Engineer: How does an antibody grip a surface crowded with acidic side chains, with only a few nonpolar patches among them? That is the problem at this helix-and-strand site on a histidine kinase/HSP90-like ATPase domain-containing protein from Chloroflexota.

The target is: MSDVIELRVPPKLEHQSVARAAIGVIAGGLSFNYDEIIQLRVAVSEAFEIMLRRVERTSPESAPTEVIIRFKTDTDSIEVLIPGWPSIAGYVASEEEAESQALLESLMDEIMLDGGNEGEPVVRMLKRKEALDD

The starting Fv is: VH: EVQLQQSGAELVRAGSSVKMSCKASGYKFTIGPVNWVKQRPGQGLEWIGYIFPPLNLKKYNEKFKGKTTLTVDKSSSTAYMQLRSLTSEDSAVYFCARPEGSTPHSPFAYWGQGTTLTVSS VL: DISMTQGTSSLSARLGDRVTISCRASQDIYNRLNWYQQKPDGTVSLLIYYASNLQSGVPSRFSGSGSGTDYSLTISTLEQEDIATYFCQQSKTRPRTFGGGTKLEIK

Here is the predicted structure of the unmutated complex.
């Protein structure tokens, strides 16, 4: 059975640590190993920063006042999703986001950093537990 | 211009090890991972794994764990692949390849010319 | 692992022909499908990414299409320089996996 856990936070850097703590506890409960937990925490922190940059580039009258970070868990995997908002459509990644994309792609088994149409994610990423011979 | 220059062909004995290189130029070495791909005659392409230079982070295809060690020297923009306990099954052309950072889902935009490894008994 | 199947390992066509090479994934890959060309000298280059996007510098006679599990590479008018082996690759998930290749020859 899968669980869904959502954080709803204002898009402020001070709340990044809440998201990072959440993924650490969730991954620990699913017996991810130490390196995997560190990688998940780094990935969630980086995803939070991508979200913040995209909020900053949204006009103030259209910017979201709260964002959701959704964790969907399975026995062997965690999916992290940050839903988009209407005014983000067609967003073009900066040089800083290209480095963030490379980092996330190196840490995660699946990654999507699309421009975010209404109802589509700003970030979707998935990590599976590695085989036992770690 | 982006280039990946690989080391020359190798002829080695079964049971030994070999280390081959992939030198990058014409782009920022730290932006993306360096991937390695194996091609045996008649067997298409297999992804071996990658190394991500900023974190020295390595990920291997399960088929190649134990066979392969990936390393990087950031000061020379060079990635290395070592193969151990060589057998005739390791005879192949080996490519390094890497994405262009902003391209979605990281297709391998740049490829080295390949290094031919021949393992003799 | 997602397996990738190219149904034809070898294909012969005449100059000027329209050629289509197919690729099937074992599960939905959400257009995370890339096409590579390997010339007879062994040189590999990217042709198409994200199922249908043409890589910079690739002639417009190349196109990609498909969705879900079924994808195609089309060469609208075959030229001599298109003699090569063509590989599809999924980039949805790790490990990255390739089709077996389709060797294209001029008859």
């Amino acid at each position: 059975m899968s669980d869904v856990i959502e954080l709803r936070v204002p898009p402020k850097l001070e709340h990044q640590s809440v998201a990072r703590a959440a993924i650490g506890v969730i991954a620990g409960g699913l017996s991810f190993n130490y390196d995997e937990i560190i990688q998940l925490r780094v990935a969630v922190s980086e995803a939070f920063e991508i979200m913040l940059r995209r909020v900053e580039r949204t006009s103030p009258e259209s910017a979201p006042t709260e964002v959701i970070i959704r964790f969907k868990t399975d026995t062997d995997s965690i999916e992290v999703l940050i839903p988009g908002w209407p005014s983000i459509a067609g967003y073009v990644a900066s040089e800083e986001e290209a480095e963030s994309q490379a980092l996330l792609e190196s840490l995660m088994d699946e990654i999507m950093l699309d421009g975010g149409n209404e109802g589509e994610p700003v970030v979707r990423m998935l990590k599976r537990k590695e085989a036992l011979d770690d | 211009e982006v280039q990946l220059q690989q080391s020359g062909a190798e002829l080695v004995r079964a049971g030994s090890s070999v280390k081959m290189s992939c030198k990058a130029s014409g782009y920022k070495f730290t932006i993306g991972p360096v991937n390695w791909v194996k091609q045996r005659p008649g067997q298409g392409l297999e992804w071996i794994g990658y190394i991500f230079p900023p974190l020295n982070l390595k990920k291997y295809n399960e088929k190649f764990k134990g066979k392969t060690t990936l390393t990087v020297d950031k000061s020379s923009s060079t990635a290395y692949m070592q193969l151990r306990s060589l057998t005739s099954e390791d005879s192949a052309v080996y490519f390094c390849a890497r994405p262009e950072g902003s391209t979605p889902h990281s297709p391998f935009a740049y490829w080295g010319q390949g290094t031919t490894l021949t393992v003799s008994s | 692992d997602i397996s990738m199947t190219q149904g034809t390992s070898s294909l012969s066509a005449r100059l000027g022909d329209r050629v289509t090479i197919s690729c099937r994934a074992s599960q939905d890959i959400y257009n995370r499908l890339n096409w590579y060309q390997q010339k007879p000298d062994g040189t590999v280059s990217l042709l198409i990414y994200y199922a249908s996007n043409l890589q910079s510098g690739v002639p417009s006679r190349f196109s990609g299409s498909g969705s879900g599990t079924d994808y195609s590479l089309t060469i609208s008018t075959l030229e001599q320089e298109d003699i090569a082996t063509y590989f599809c690759q999924q980039s949805k998930t790790r490990p990255r996996t390739f089709g077996g290749g389709t060797k294209l020859e001029i008859k």

Analyst: All structures and binding outcomes here are computed, not measured. Numbering runs sequentially along each chain. HC and LC mark the antibody's heavy and light chains, and unmarked residues are the target's.

Engineer: The first round is LC K92V, in CDR-L3, where the lysine lies against E110 and forms a salt bridge with it. How does it stack up against the starting design?

Analyst: Behind it on predicted binding, so the start remains the incumbent. Valine only grazes D109, E110 and M112. LC Y30 gains contact with M112, but valine probably offers too little surface to repay the lost bridge.

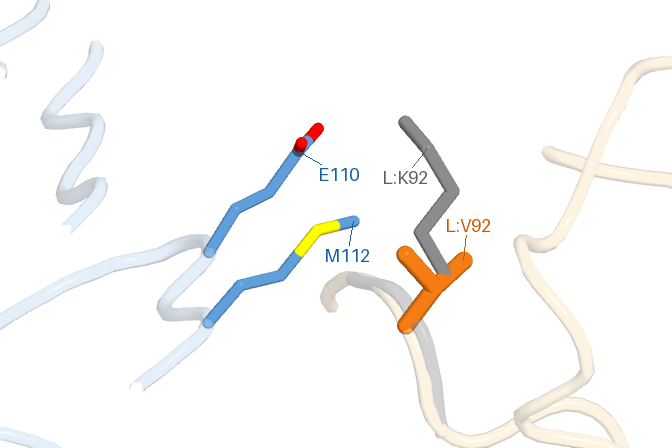
LC K92V beside target E110 and M112, with the old side chain gray, the new one orange and target residues blue. Throughout, dashed lines are the polar contacts of just the one model drawn; some don't hold up in repeat predictions, and the text doesn't count them.

Engineer: Next come HC F52M, HC H105I and LC R94Q. HC F52, in CDR-H2, rests on helix residues A102, L103 and S106. HC H105, in CDR-H3, brushes Q101, E105 and D114. LC R94 pairs with D109 and hydrogen-bonds to M108, D109 and R128. What is the expected effect?

Analyst: Much weaker predicted binding. No reliable pose emerges, so there are no new contacts to read, and blame cannot be divided.

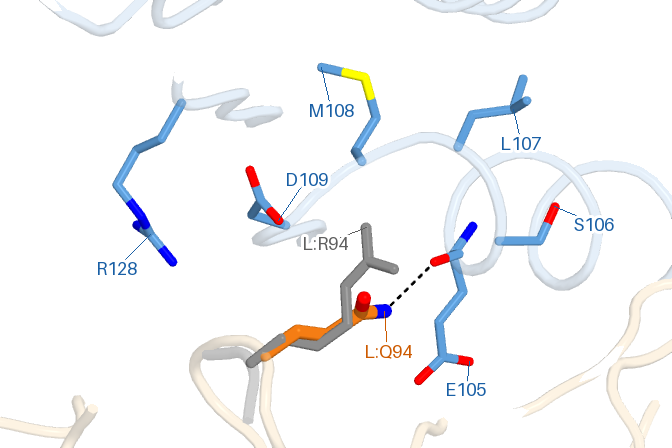
LC R94Q with target M108, D109 and R128.

Engineer: Suppose I combine LC R94Y, replacing that same arginine, with HC I31Y in CDR-H1, where isoleucine skims A102. Does predicted binding go down?

Analyst: Yes, sharply, and again the pose is uncertain. Losing the positive charge at LC 94 is a shared suspect, though neither round isolates it.

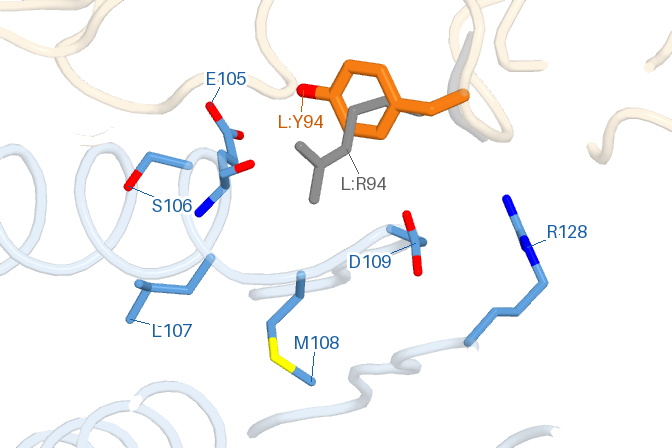
LC R94Y laid onto the earlier pose, near target M108, D109 and R128.

Engineer: Would HC G32S, HC L57V and LC K92I be a step backward? The glycine grazes A102, the leucine lies against S106 and L107, and the lysine bridges to E110.

Analyst: Yes, predicted binding worsens, and the antibody sits differently. LC I92 meets M112 and R124, HC V57 only brushes A102 and E105, and HC S32 has no lasting contact. The new contacts apparently fail to replace the old.

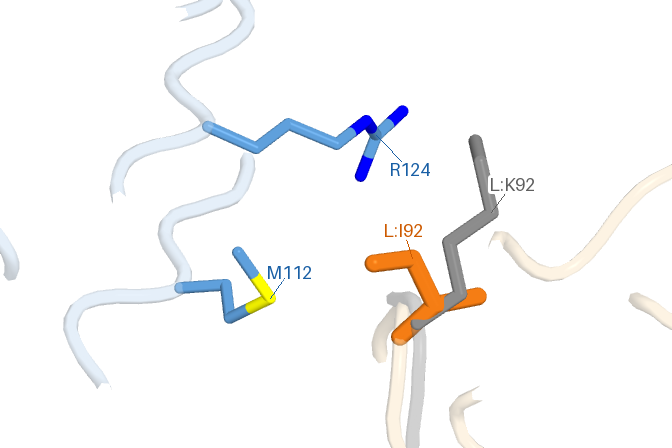
LC K92I with target M112 and R124, the old binder laid onto the new pose.

Engineer: Can I order HC P107G with LC K92F without losing binding? The CDR-H3 proline has no stable target contact, and the lysine is still paired with E110.

Analyst: Yes, predicted binding improves, making this the incumbent. LC F92 spans E110 and M112, and LC Y30 joins it on M112. A broad ring may repay the lost bridge where valine cannot. HC G107 makes no steady contact but could alter the loop, so the credit stays with the pair.

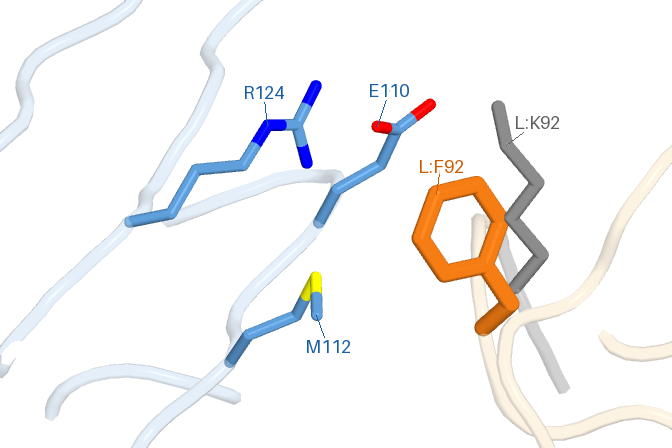
LC K92F with target E110, M112 and R124.

Engineer: How do HC Y50A, F52L and T103Y together compare with the incumbent? HC Y50 leans on S106 and bonds to its backbone, HC F52 covers L103 and S106, and HC T103 grazes A98.

Analyst: Roughly level in the prediction, so they are not kept. HC A50 loses its hold, while HC L52 retains the ring's partners. HC Y103 lies along Q101 and I111 through D114, hydrogen-bonding to L113 and D114. Meanwhile, LC R94 loses its M108 bond and D109 bridge. Gains and losses seem to cancel.

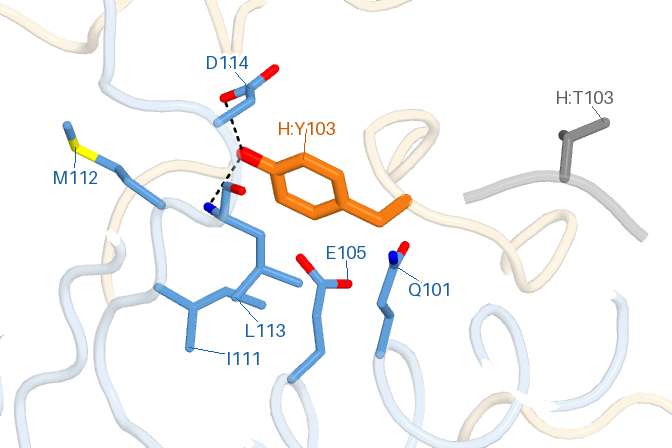
HC T103Y with target Q101, L113 and D114, the old binder laid onto the new pose.

Engineer: What is the expected effect of LC R94K alone? The arginine engages M108, D109 and R128.

Analyst: It is expected to enhance binding, and it becomes the incumbent. Lysine bonds to the backbones of E105 and M108 and keeps the main-chain bond to R128, while HC K59 picks up a bridge to D109. Its compact charged tip probably suits the carbonyls at the helix end better than arginine's broad one.

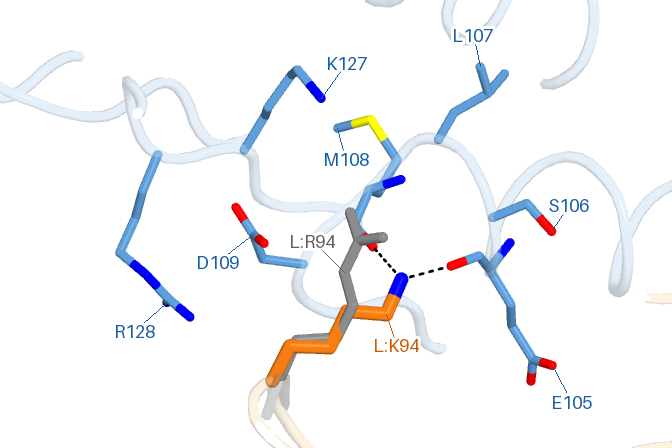
LC R94K with target E105, M108, D109 and R128.

Engineer: If I introduce HC F52W, enlarging the ring that sits on L103 and S106, does predicted binding go down?

Analyst: Yes, it drops steeply. Tryptophan holds only L103, and HC L57 also loses S106, although HC P33 gains it. The larger ring probably disturbs the close fit against the helix.

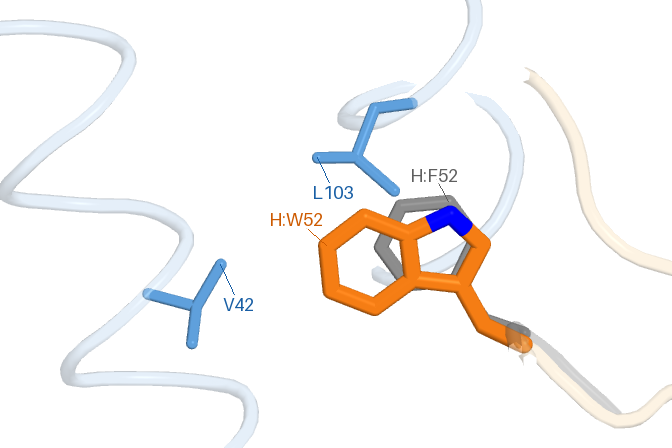
HC F52W with target V42 and L103, the old binder laid onto the new pose.

Engineer: Would HC L57D be a step backward? That leucine contacts S106 and L107.

Analyst: No, the prediction is more like standing still, and leucine stays. Aspartate meets Q39 and L107 and bridges to K127, but HC Y50 stops resting on S106 and LC K94 loses its E105 bond. A nearby positive partner may explain why an acid is tolerated.

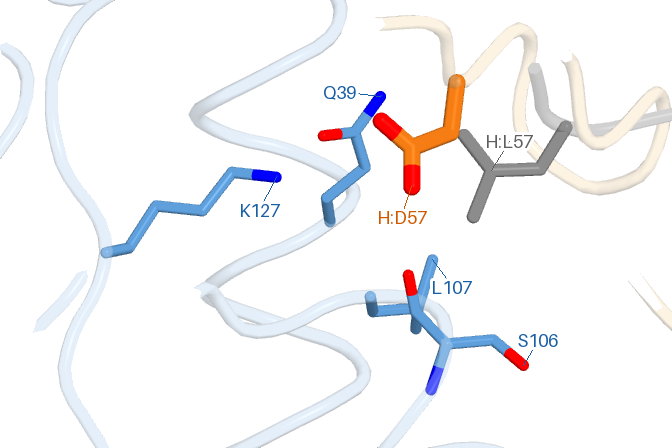
HC L57D with target Q39, S106, L107 and K127.

Engineer: Can I safely order HC G101S in CDR-H3, where glycine just brushes A98?

Analyst: Yes, predicted binding holds steady, though the incumbent stands. Serine merely skims A98 and E99, probably too loosely to matter.

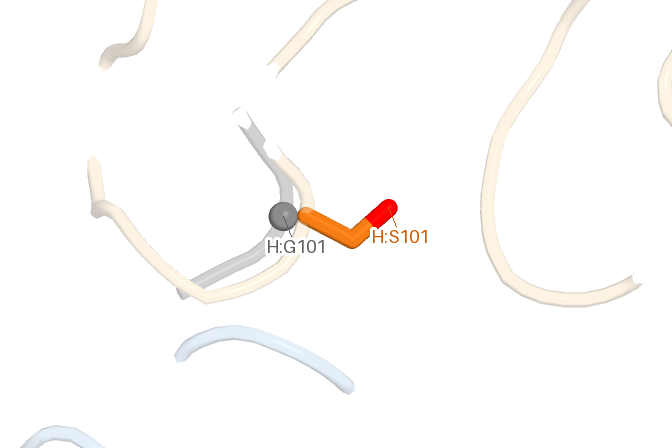
HC G101S, with no target residue close enough to be drawn.

Engineer: How does HC L55S with LC K94Q stack up? The leucine lightly contacts L103 and L107, and the lysine bonds to E105, M108 and R128.

Analyst: Far behind the incumbent in the prediction. The pose shifts: LC Q94 moves to E110, HC S55 grazes A102, HC Y50 trades S106 for E105, and HC F52 leaves L103. Losing the lysine may release the helix end, but HC L55S could contribute.

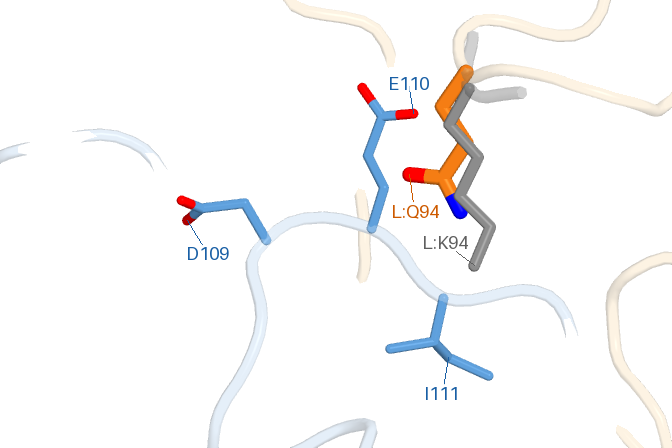
LC K94Q with target D109, E110 and I111, the old binder laid onto the new pose.

Engineer: What should I expect from LC T93S? This CDR-L3 threonine lies against E110 and hydrogen-bonds to it and R128.

Analyst: No appreciable effect on predicted binding, so the incumbent is unchanged. Serine keeps those contacts, suggesting that the hydroxyl does the work and the methyl is dispensable.

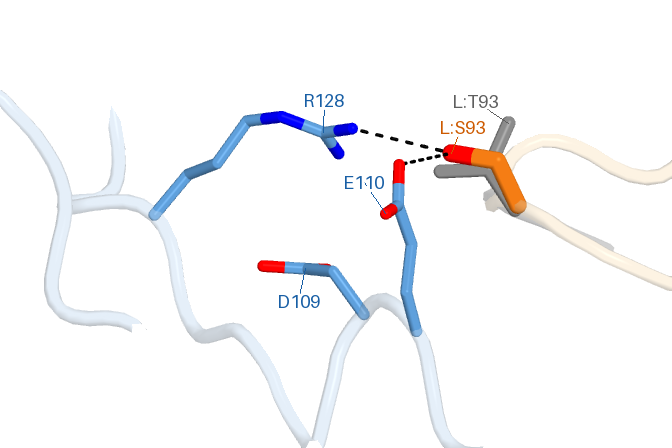
LC T93S with target D109, E110 and R128.

Engineer: With HC Y50T and LC K94T, does predicted binding go down? The tyrosine holds S106, and the lysine holds E105, M108 and R128.

Analyst: Yes, by a large margin. HC T50 has no steady partner, and HC L57 loses S106. LC T94 bonds to D109 and R128 but misses the E105 and M108 backbones. Weakening neighboring holds on the helix end together is the likely cost.

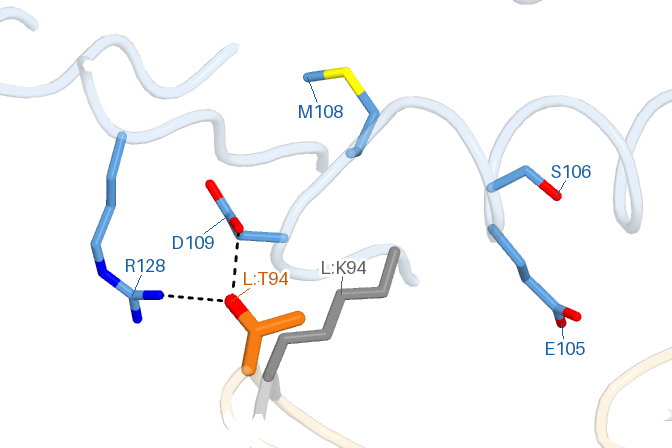
LC K94T with target E105, M108, D109 and R128.

Engineer: Would HC P99K, HC H105N and LC T93S be a step backward? The CDR-H3 proline has no lasting contact, the histidine bonds to Q101, and the threonine to E110 and R128.

Analyst: No, a predicted step forward, and all are kept. HC K99 bridges to E105, while HC N105 bonds to E105 and the I111 backbone. HC S102 and HC P104 settle against the helix. LC S93 retains its contacts and was neutral alone, so the gain probably comes from the HC pair, whose shares are unresolved.

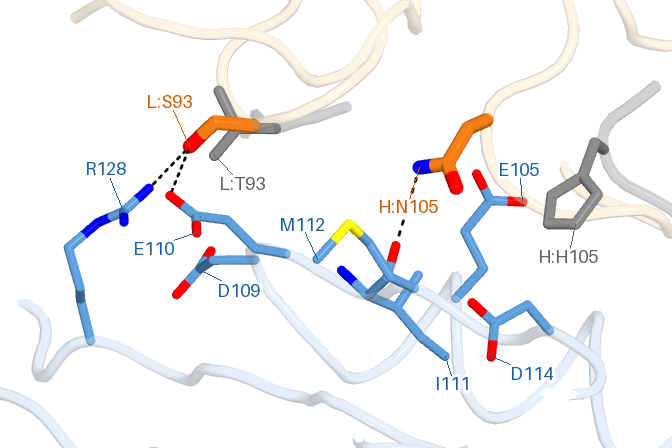
LC T93S and HC H105N with target E105, E110, I111 and R128.

Engineer: Which design is best overall?

Analyst: That one, with predicted binding far better than the start. It carries HC P99K, H105N and P107G, and LC K92F, T93S and R94K.

Its sequence is: VH: EVQLQQSGAELVRAGSSVKMSCKASGYKFTIGPVNWVKQRPGQGLEWIGYIFPPLNLKKYNEKFKGKTTLTVDKSSSTAYMQLRSLTSEDSAVYFCARKEGSTPNSGFAYWGQGTTLTVSS VL: DISMTQGTSSLSARLGDRVTISCRASQDIYNRLNWYQQKPDGTVSLLIYYASNLQSGVPSRFSGSGSGTDYSLTISTLEQEDIATYFCQQSFSKPRTFGGGTKLEIK

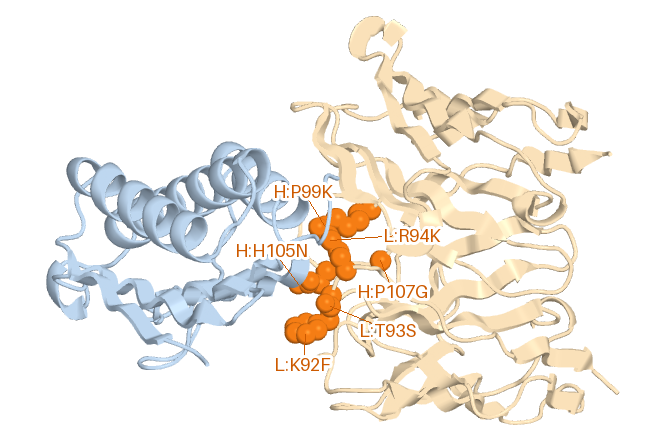
The final complex, target pale blue and binder pale orange, with side chains that differ from the start as orange spheres.

Engineer: So what does this target want?

Analyst: The predictions favor well-placed positive charges: LC K94 at the helix-end carbonyls, HC K99 and LC R96 at E105, and HC K28, K59 and K65 at E99, D109 and E130. They favor a moderately sized hydrophobe at HC 52 over L103 and S106, supported by HC Y50, and an aromatic at LC 92 over E110 and M112. Small polar groups suit LC 93, facing E110 and R128, and HC 105, facing the I111 backbone.

They disfavor tryptophan at HC 52 and valine at LC 92. Every variant with an uncharged LC 94 also fares much worse, though always alongside other edits.